Designing a minibinder against a bacterial DUF4188 protein

The target was a DUF4188 domain-containing protein from bacteria.

Target sequence: MDIKANRTTANYPDDFVVLFIGLRVNKWWRFREWWPVLTSAFSMTKEALALPNTPLLNSNTVWSQSDRRLLFFVQHWRSFDELMAWANDSDLQHKPARKAFFKRTAYNGNVGVWHEAYKVQAGQFEAIYANMPRMSLASVGIQRDLRGSSRGHDRMGDPAAH

Starting binder sequence: VDLRGLSDAAFKRFARAFFDIARRRDGSDDSDDEIDALIDRLLREKPETRFIFASMVLRYASDDPDDLAELLDALR

Structure prediction before any mutation:
């Protein structure tokens, strides 16, 4: 993995969506309840990443240290409409991985699930990376060297200039 | 201990320890044969899937010191 020396920023010229989606294993000894949910979450992410011209731009798995039962994905999607089309695709909903995931999360108190989706208008973000590999938003779009000592307010709000 | 490189024997001991703990906590009537079938299915999983199972069980059990110790002892 190549570490980018110096400071860089991300240059993504379009609207996008940030999705947090995950599960909490409330009773870890209830293997039959959480194992299918966990494996379905990974399988669904893999399926989405493998789609032709996939709208799922990237996915990063996060294990919470402050809540050791919480696992979630931080994802960037091309658009909210495409995210919803993927989530509501009836053909994909019949695939074993998606069916198991939705079946197990209905009213199952042993496993919690959650998601939060945030629509981001082009330019309505700021990013800085110092001695980092390409990751997160920098793994999509064009990454540029950060010129001078630009401030967070200067990076925010101008899709054409940044 | 390298969770990615567990021998079949070490993984089997670990999975048995987990299911024994789970049965005690649930008061489950799962038979030894049913637990053996689950372990055999997990043994046939890819190494990364077995790694995920072991990592998650250790992480989830970390707030339960006696259970965690039992699981770690099974890996030795």
């Amino acid at each position: 993995m190549d570490i980018k020396a110096n400071r860089t920023t991300a240059n993504y010229p379009d609207d996008f969506v940030v999705l947090f989606i995950g599960l909490r294993v409330n009773k870890w000894w209830r293997f039959r309840e959480w194992w299918p949910v966990l494996t379905s979450a990974f399988s669904m992410t893999k399926e989405a990443l493998a789609l032709p011209n996939t709208p799922l731009l990237n996915s990063n798995t996060v294990w919470s240290q402050s809540d050791r039962r919480l696992l979630f994905f931080v994802q960037h999607w091309r658009s909210f409409d495409e995210l919803m089309a993927w989530a509501n695709d009836s053909d994909l909903q019949h695939k074993p991985a998606r069916k198991a995931f939705f079946k197990r999360t209905a009213y199952n108190g042993n496993v919690g699930v959650w998601h939060e989706a945030y629509k981001v208008q082009a330019g309505q973000f700021e990013a800085i990376y110092a001695n980092m590999p390409r990751m997160s938003l920098a793994s999509v779009g064009i990454q540029r060297d950060l010129r001078g000592s630009s401030r967070g307010h200067d990076r925010m709000g101008d899709p054409a200039a940044h | 201990v390298d969770l990615r490189g567990l021998s079949d024997a070490a993984f089997k001991r670990f999975a048995r320890a987990f299911f024994d703990i789970a049965r005690r906590r649930d008061g489950s009537d799962d038979s030894d044969d049913e637990i053996d079938a689950l372990i055999d299915r997990l043994l046939r999983e890819k190494p990364e899937t077995r790694f995920i199972f072991a990592s998650m069980v250790l992480r989830y059990a970390s707030d339960d010191p006696d259970d965690l110790a039992e699981l770690l002892d099974a890996l030795r």

All structures and binding changes below were predicted by a computational model, and none was measured.

The first design carried D67N, in helix 4 of the binder, where the aspartate lay against the target's W28. As a result of this edit, predicted affinity held about level, and the starting sequence remained the baseline. N67 still met W28, suggesting that this contact did not need a charge. Nearby, the binder's D64 lost its hydrogen bond to W28, while its D63 gained a salt bridge to the target's R69.

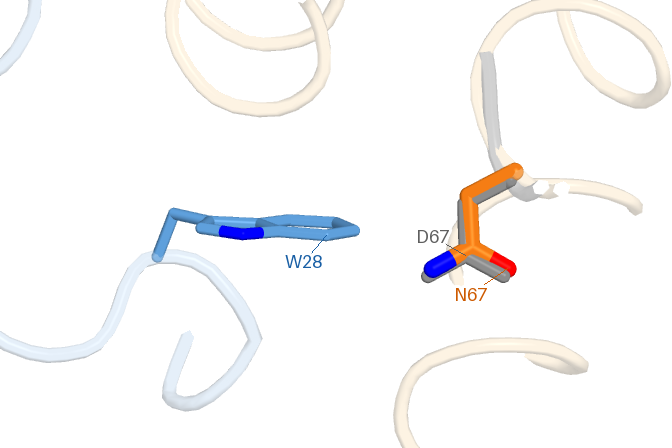
D67N is shown beside the target's W28, with the old side chain in gray, the new one in orange and target residues in blue. Throughout, dashed lines are the polar contacts of just the one model drawn; only those that persist from model to model count as bonds in the text.

The next edit was M56A, in helix 3, where the methionine touched the target's W34 and W63. Weighed against the baseline, this variant was predicted to bind better, and it became the new baseline. Alanine still reached both tryptophans. The binder's I52 now met the target's L38 and F42, and its Y60 made a backbone hydrogen bond to the target's R69. The smaller side chain probably let the helix settle closer to the target.

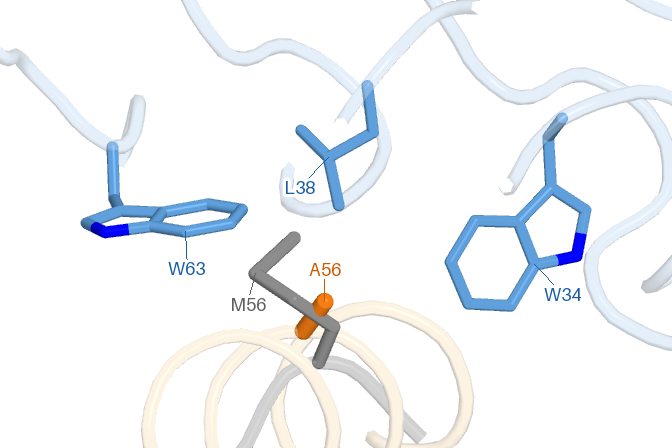
M56A is shown with the target's W34, L38 and W63.

I21M and A22N, in helix 1, came together with S62E, in helix 3. On the target, I21 had touched W28, A22 had touched W29, and S62 had hydrogen-bonded to R68. Had these edits been adopted, the target was expected to be held about equally tightly, so the baseline stayed. N22 added a hydrogen bond to the backbone of W29 and E62 formed a salt bridge with R68, but M21 only grazed W28. The polar gains may have offset the lost nonpolar contact.

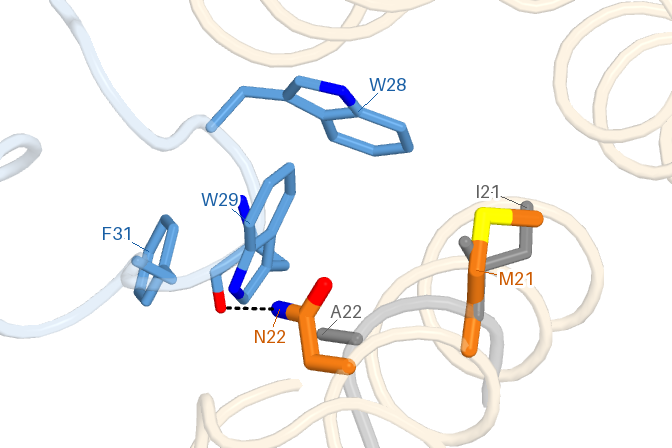
A22N and I21M are shown with the target's W28, W29 and F31.

Another design combined R25V, S62Y and D63Q. R25, in helix 1, had rested on the target's W29, while S62 and the loop residue D63 held the target's R68 by a hydrogen bond and a salt bridge, respectively. In comparison to the baseline, this binder showed essentially no change in predicted affinity and was set aside. V25 kept contact with W29 and Y62 lay against R68, but both polar links to R68 disappeared, as did those from the binder's D64 to the target's W28 and R69. This polar network seemed to contribute little on balance, perhaps because water competed for the same groups.

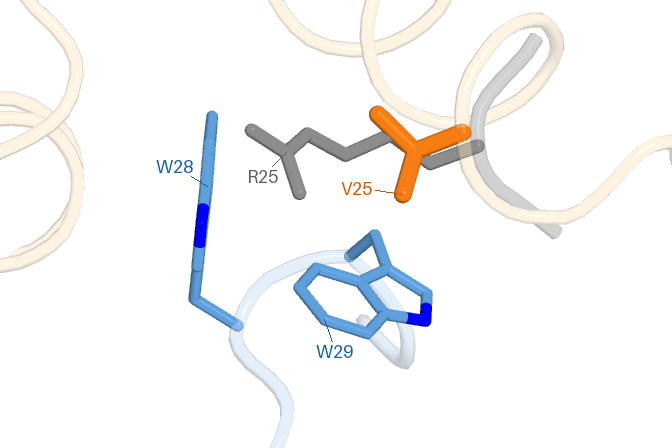
R25V is shown with the target's W28 and W29.

R59E reversed the charge of a helix 3 residue that leaned on the target's W63. As a result, predicted affinity fell sharply, and R59 was retained. Glutamate made only glancing contact with the target's W63 and R68. The binder's I52 also left the target's L38, its S62 fitted less closely against R68, and its Y60 lost the backbone hydrogen bond to the target's R69. An acid near R68 might have looked attractive, but it probably lacked the reach and nonpolar surface to cover W63 and keep the helix seated.

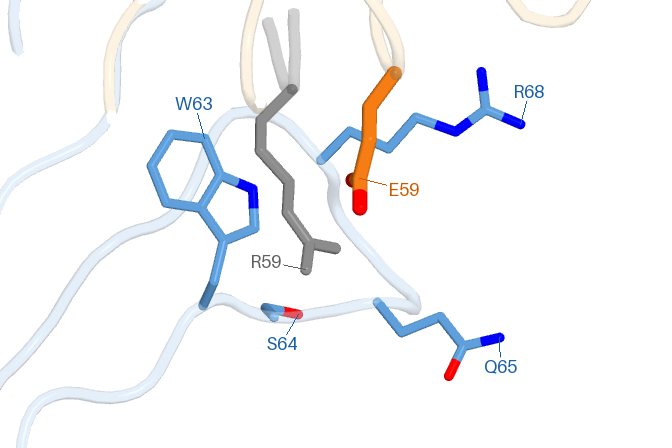
R59E is shown with the target's W63, S64, Q65 and R68.

K46F replaced a binder loop lysine that sat near a target lysine, also numbered K46. When the variant was assessed against the baseline, its computed binding was judged equivalent, and the edit was dropped. F46 found no lasting partner, although the binder's L38 and I52 picked up the target's F31 and W35, respectively. The repulsion between the lysines had apparently cost little.

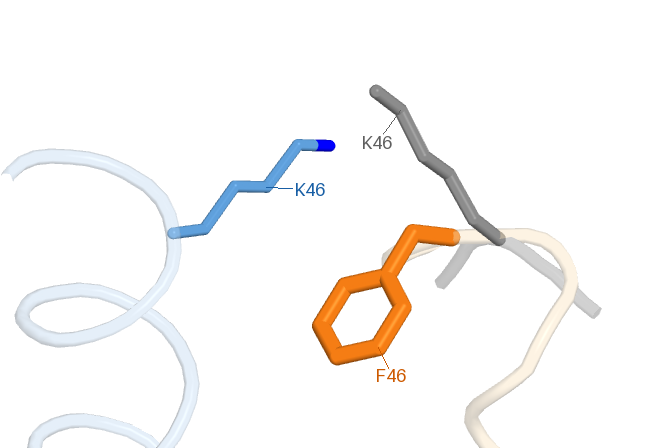
The binder's K46F is shown with the target's own K46.

F18L, Y60F and D64E were made together. In helix 1, F18 had touched the target's W28, F31 and W34. In helix 3, Y60 had sat among the target's V25, W28, W34, W63 and R69, and in the following loop D64 had bonded to W28 and R69. With these edits adopted, the target was predicted to be held more tightly, and all three entered the baseline. L18 kept W28 and F31, F60 traded W28 for the target's L38, and E64 kept only the salt bridge to R69. Among other shifts, the binder's V57 reached W28 and its D63 paired with R69, while its L42 left the target's F31 and W35. Removing the tyrosine hydroxyl may have suited a largely nonpolar pocket, but no single edit could be credited.

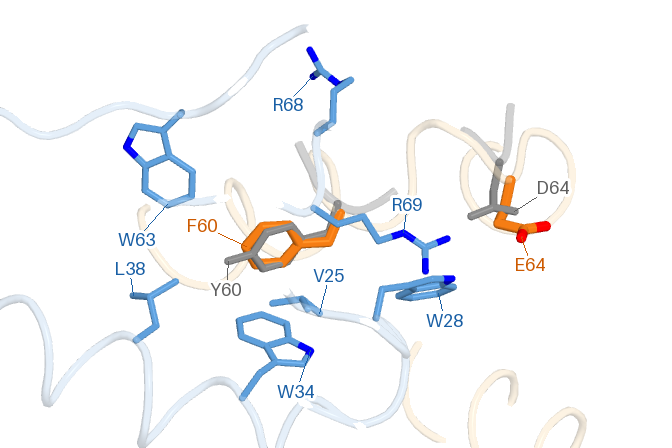
Y60F and D64E are shown with the target's V25, W28, W34, L38, W63, R68 and R69.

F19L altered a helix 1 residue whose ring met the target's F31. Compared with the baseline, this binder showed no real change in modelled affinity, and F19 stayed. Leucine made the same contact, so an aliphatic side chain seemed to serve as well as a ring.

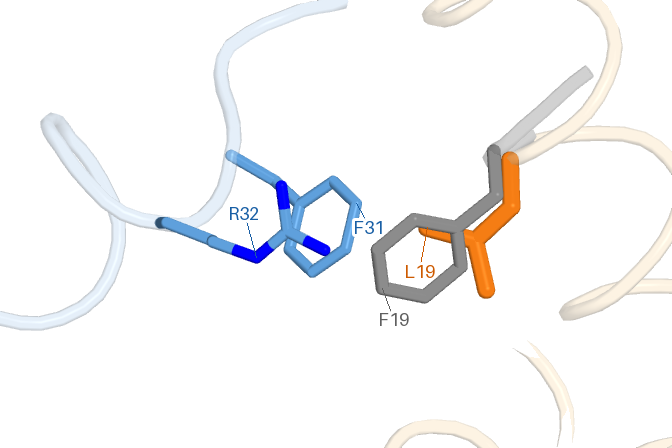
F19L is shown with the target's F31 and R32.

F60R changed the helix 3 residue enclosed by the target's V25, W34, L38, W63 and R69. The edit brought a large decrease in predicted affinity and was rejected. R60 touched the target's V25, W28, W63 and R69, but gave up W34, L38 and the backbone hydrogen bond to R69. The binder's R59 also lost its hydrogen bonds to the target backbone at W63 and S64. A positive charge was probably costly in a greasy pocket bordered by a target arginine.

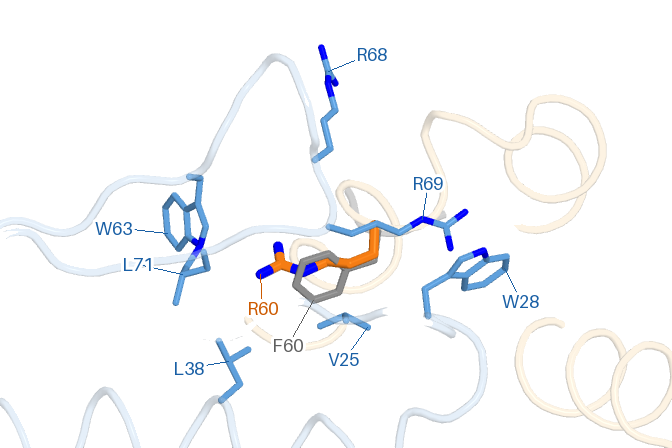
F60R is shown with the target's V25, W28, L38, W63, R68, R69 and L71.

The next design joined D29E, L38F and E64R. The loop residue D29 had no stable target partner, the binder's L38 in helix 2 brushed the target's R32, and E64 paired with the target's R69. With these edits in place, the target was expected to be held about as tightly, and the baseline stood. E29 remained unengaged, F38 lay against the target's F31 and R32, and R64 lost the salt bridge. Either the added contact balanced that loss, or neither mattered much.

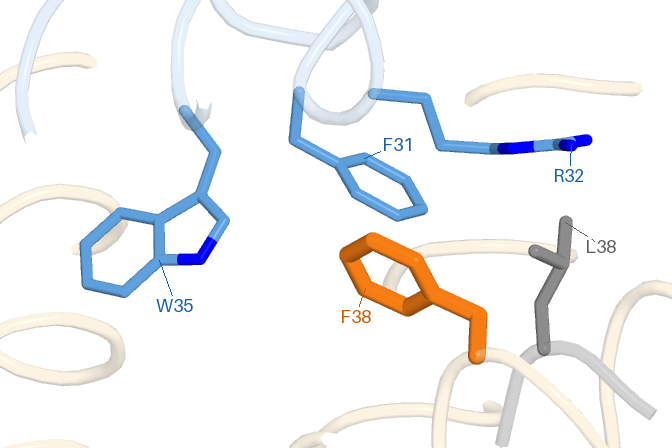
The binder's L38F is shown with the target's F31, R32 and W35.

F19H put a more polar ring at the helix 1 position facing the target's F31. Set against the baseline, the variant's predicted binding was equivalent, and it was not kept. Histidine scarcely reached F31, but the binder's I35 and L38 came into contact with that ring and may have compensated.

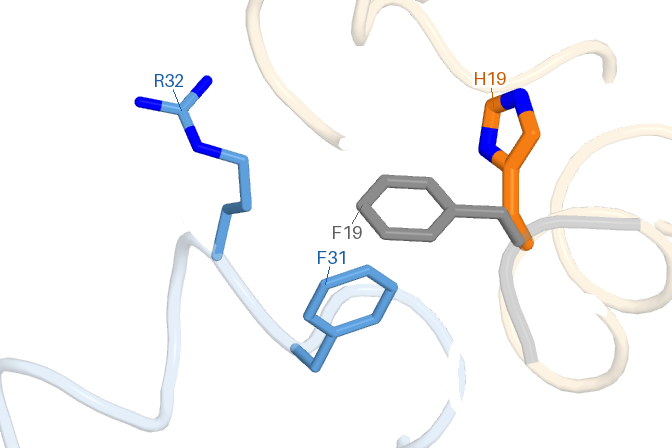
F19H is shown with the target's F31 and R32.

D26E lengthened a helix 1 acid that hydrogen-bonded to the target's W29 and formed a salt bridge with its R30. Had the edit been adopted, the predicted grip on the target would have been much the same, so D26 remained. Glutamate kept the salt bridge and rested against W29 without the hydrogen bond. Either acid seemed able to serve R30.

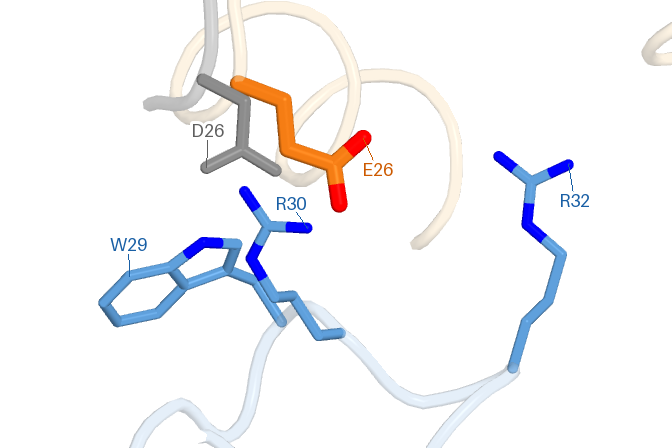
D26E is shown with the target's W29, R30 and R32.

F53Y added a hydroxyl to a helix 3 ring that contacted the target's F31 and W35. In comparison to the baseline, this binder showed a loss of predicted affinity, and F53 was retained. Y53 kept F31 but not W35. Further along the helix, V57 lost the target's W28, and F60 shifted from the target's L38 to W28. The hydroxyl probably fitted poorly into this nonpolar patch.

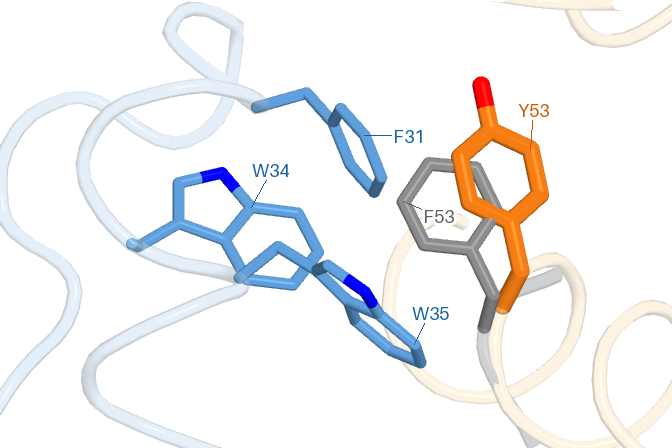
F53Y is shown with the target's F31, W34 and W35.

T49G was combined with F60Y and E64D, which restored two starting residues. T49, in helix 3, had touched the target's W35, F60 had filled the pocket by the target's W34 and W63, and E64 had paired with the target's R69. As a result of these edits, computed affinity decreased, and none was carried forward. G49 hardly met W35, Y60 exchanged the target's L38 for its W28 and R68, and D64 regained a hydrogen bond to W28. The binder's V57 lost W28, its R59 a hydrogen bond to W63, and its D63 a salt bridge to R69. The result fitted a preference for phenylalanine at position 60, although glycine could also have loosened the helix.

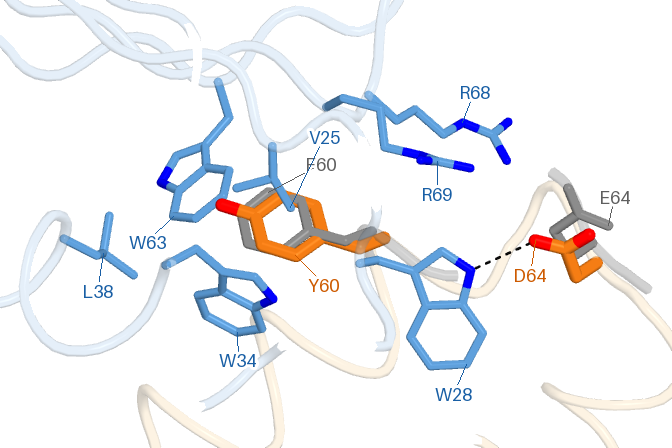
F60Y and E64D are shown with the target's V25, W28, W34, L38, W63, R68 and R69.

I52K placed a charge in helix 3, where isoleucine lay against the target's W35. The variant was compared with the baseline, its predicted binding was judged better, and it became the new baseline. K52 only skimmed W35, the binder's T49 lost W35, and its F60 lost the target's L38. These contacts did not explain the gain.

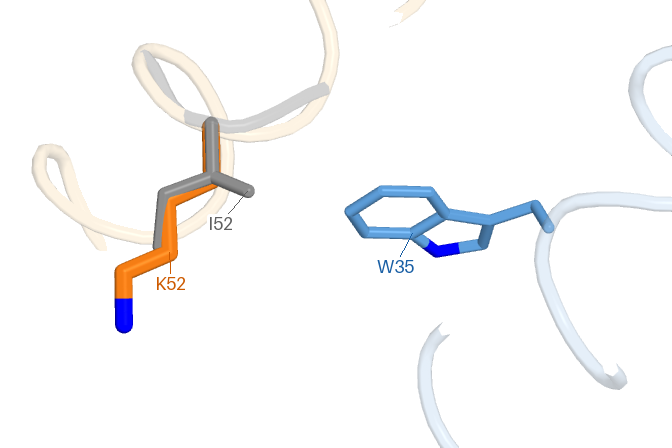
I52K is shown with the target's W35.

R59Y replaced the helix 3 arginine that lay along the target's W63 and R68, close to the latter's positive charge, and hydrogen-bonded to the target backbone at S64. Were it adopted, the target was expected to be held equally tightly, so the baseline was unchanged. Y59 covered the same two side chains and hydrogen-bonded to the backbone of both W63 and S64. Read alongside R59E, this suggested that the position needed a large side chain able to donate a hydrogen bond, with positive charge optional.

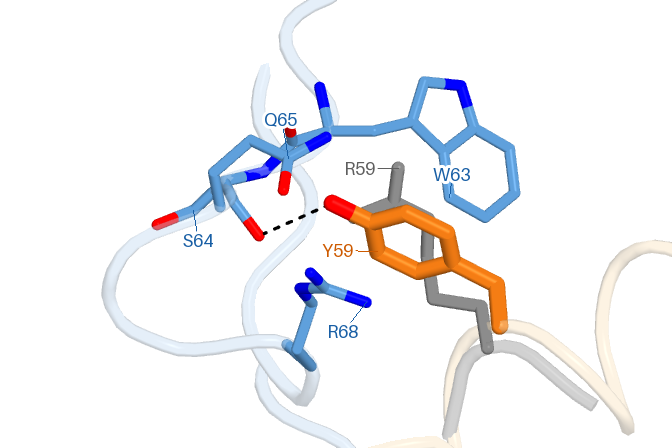
R59Y is shown with the target's W63, S64, Q65 and R68.

D26W, F53Y and L71G spanned three helices. D26 had bonded to the target's W29 and R30, F53 had touched the target's F31 and W35, and the binder's L71, in helix 4, had met the target's W28. Relative to the baseline, this binder showed a large loss of predicted affinity and was discarded. W26 touched W29 but made neither polar bond, Y53 kept both partners this time, and G71 left the target. The binder's L18 and R25 also lost F31 and W29, respectively. The missing salt bridge, the added hydroxyl and a glycine within a helix could each have contributed.

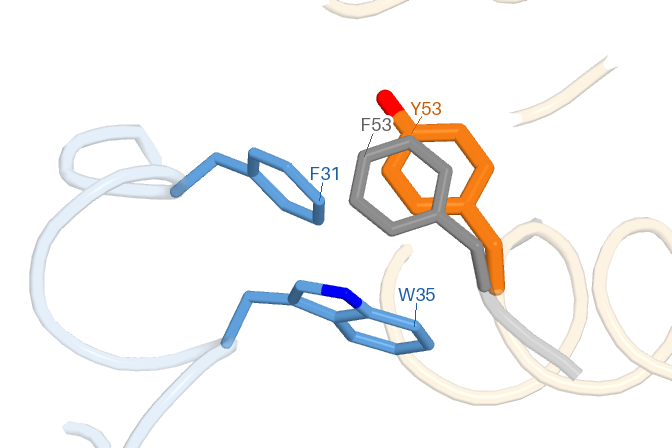
F53Y is shown with the target's F31 and W35.

The best design overall was the baseline reached with I52K. It carried F18L, I52K, M56A, Y60F and D64E, and was predicted to bind far better than the start, through a confidently modelled interface.

Final binder sequence: VDLRGLSDAAFKRFARALFDIARRRDGSDDSDDEIDALIDRLLREKPETRFKFASAVLRFASDEPDDLAELLDALR

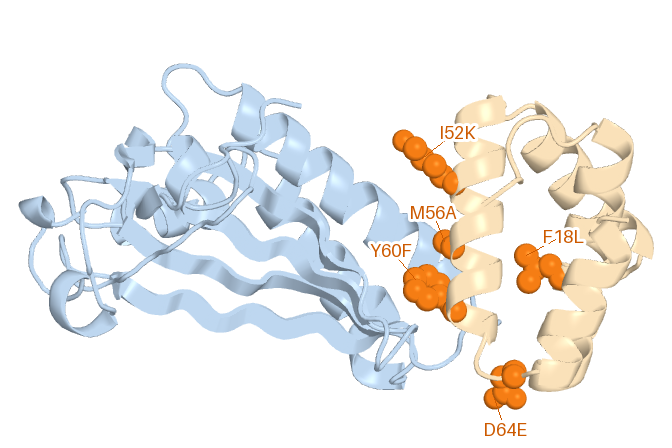
The final complex is shown with the target in pale blue, the binder in pale orange and the side chains that differ from the start as orange spheres.

The predictions favored a binder that covered the target's aromatic surface with well-fitted nonpolar side chains, chiefly from helix 3. They favored phenylalanine at binder position 53, against the target's F31 and W35, and at position 60, among the target's V25, W34 and W63. Position 56 did better with a small alanine, while position 59 accepted either arginine or tyrosine across the target's W63. Lysine was preferred to isoleucine at position 52 for reasons the contacts left unclear. The binder's L18, I21, V57, A61 and L71 surrounded the target's W28.

Around this core, binder acids at positions 26, 30, 63 and 64 paired with the target's R30, R32 and R69, although positions 62 to 64 tolerated varied replacements, as did position 19. The predictions argued against arginine at position 60, glutamate at 59 and tyrosine at 53. Less certainly, because those edits came with others, they also argued against glycine at helical positions 49 and 71 and against trading the acid at 26 for tryptophan.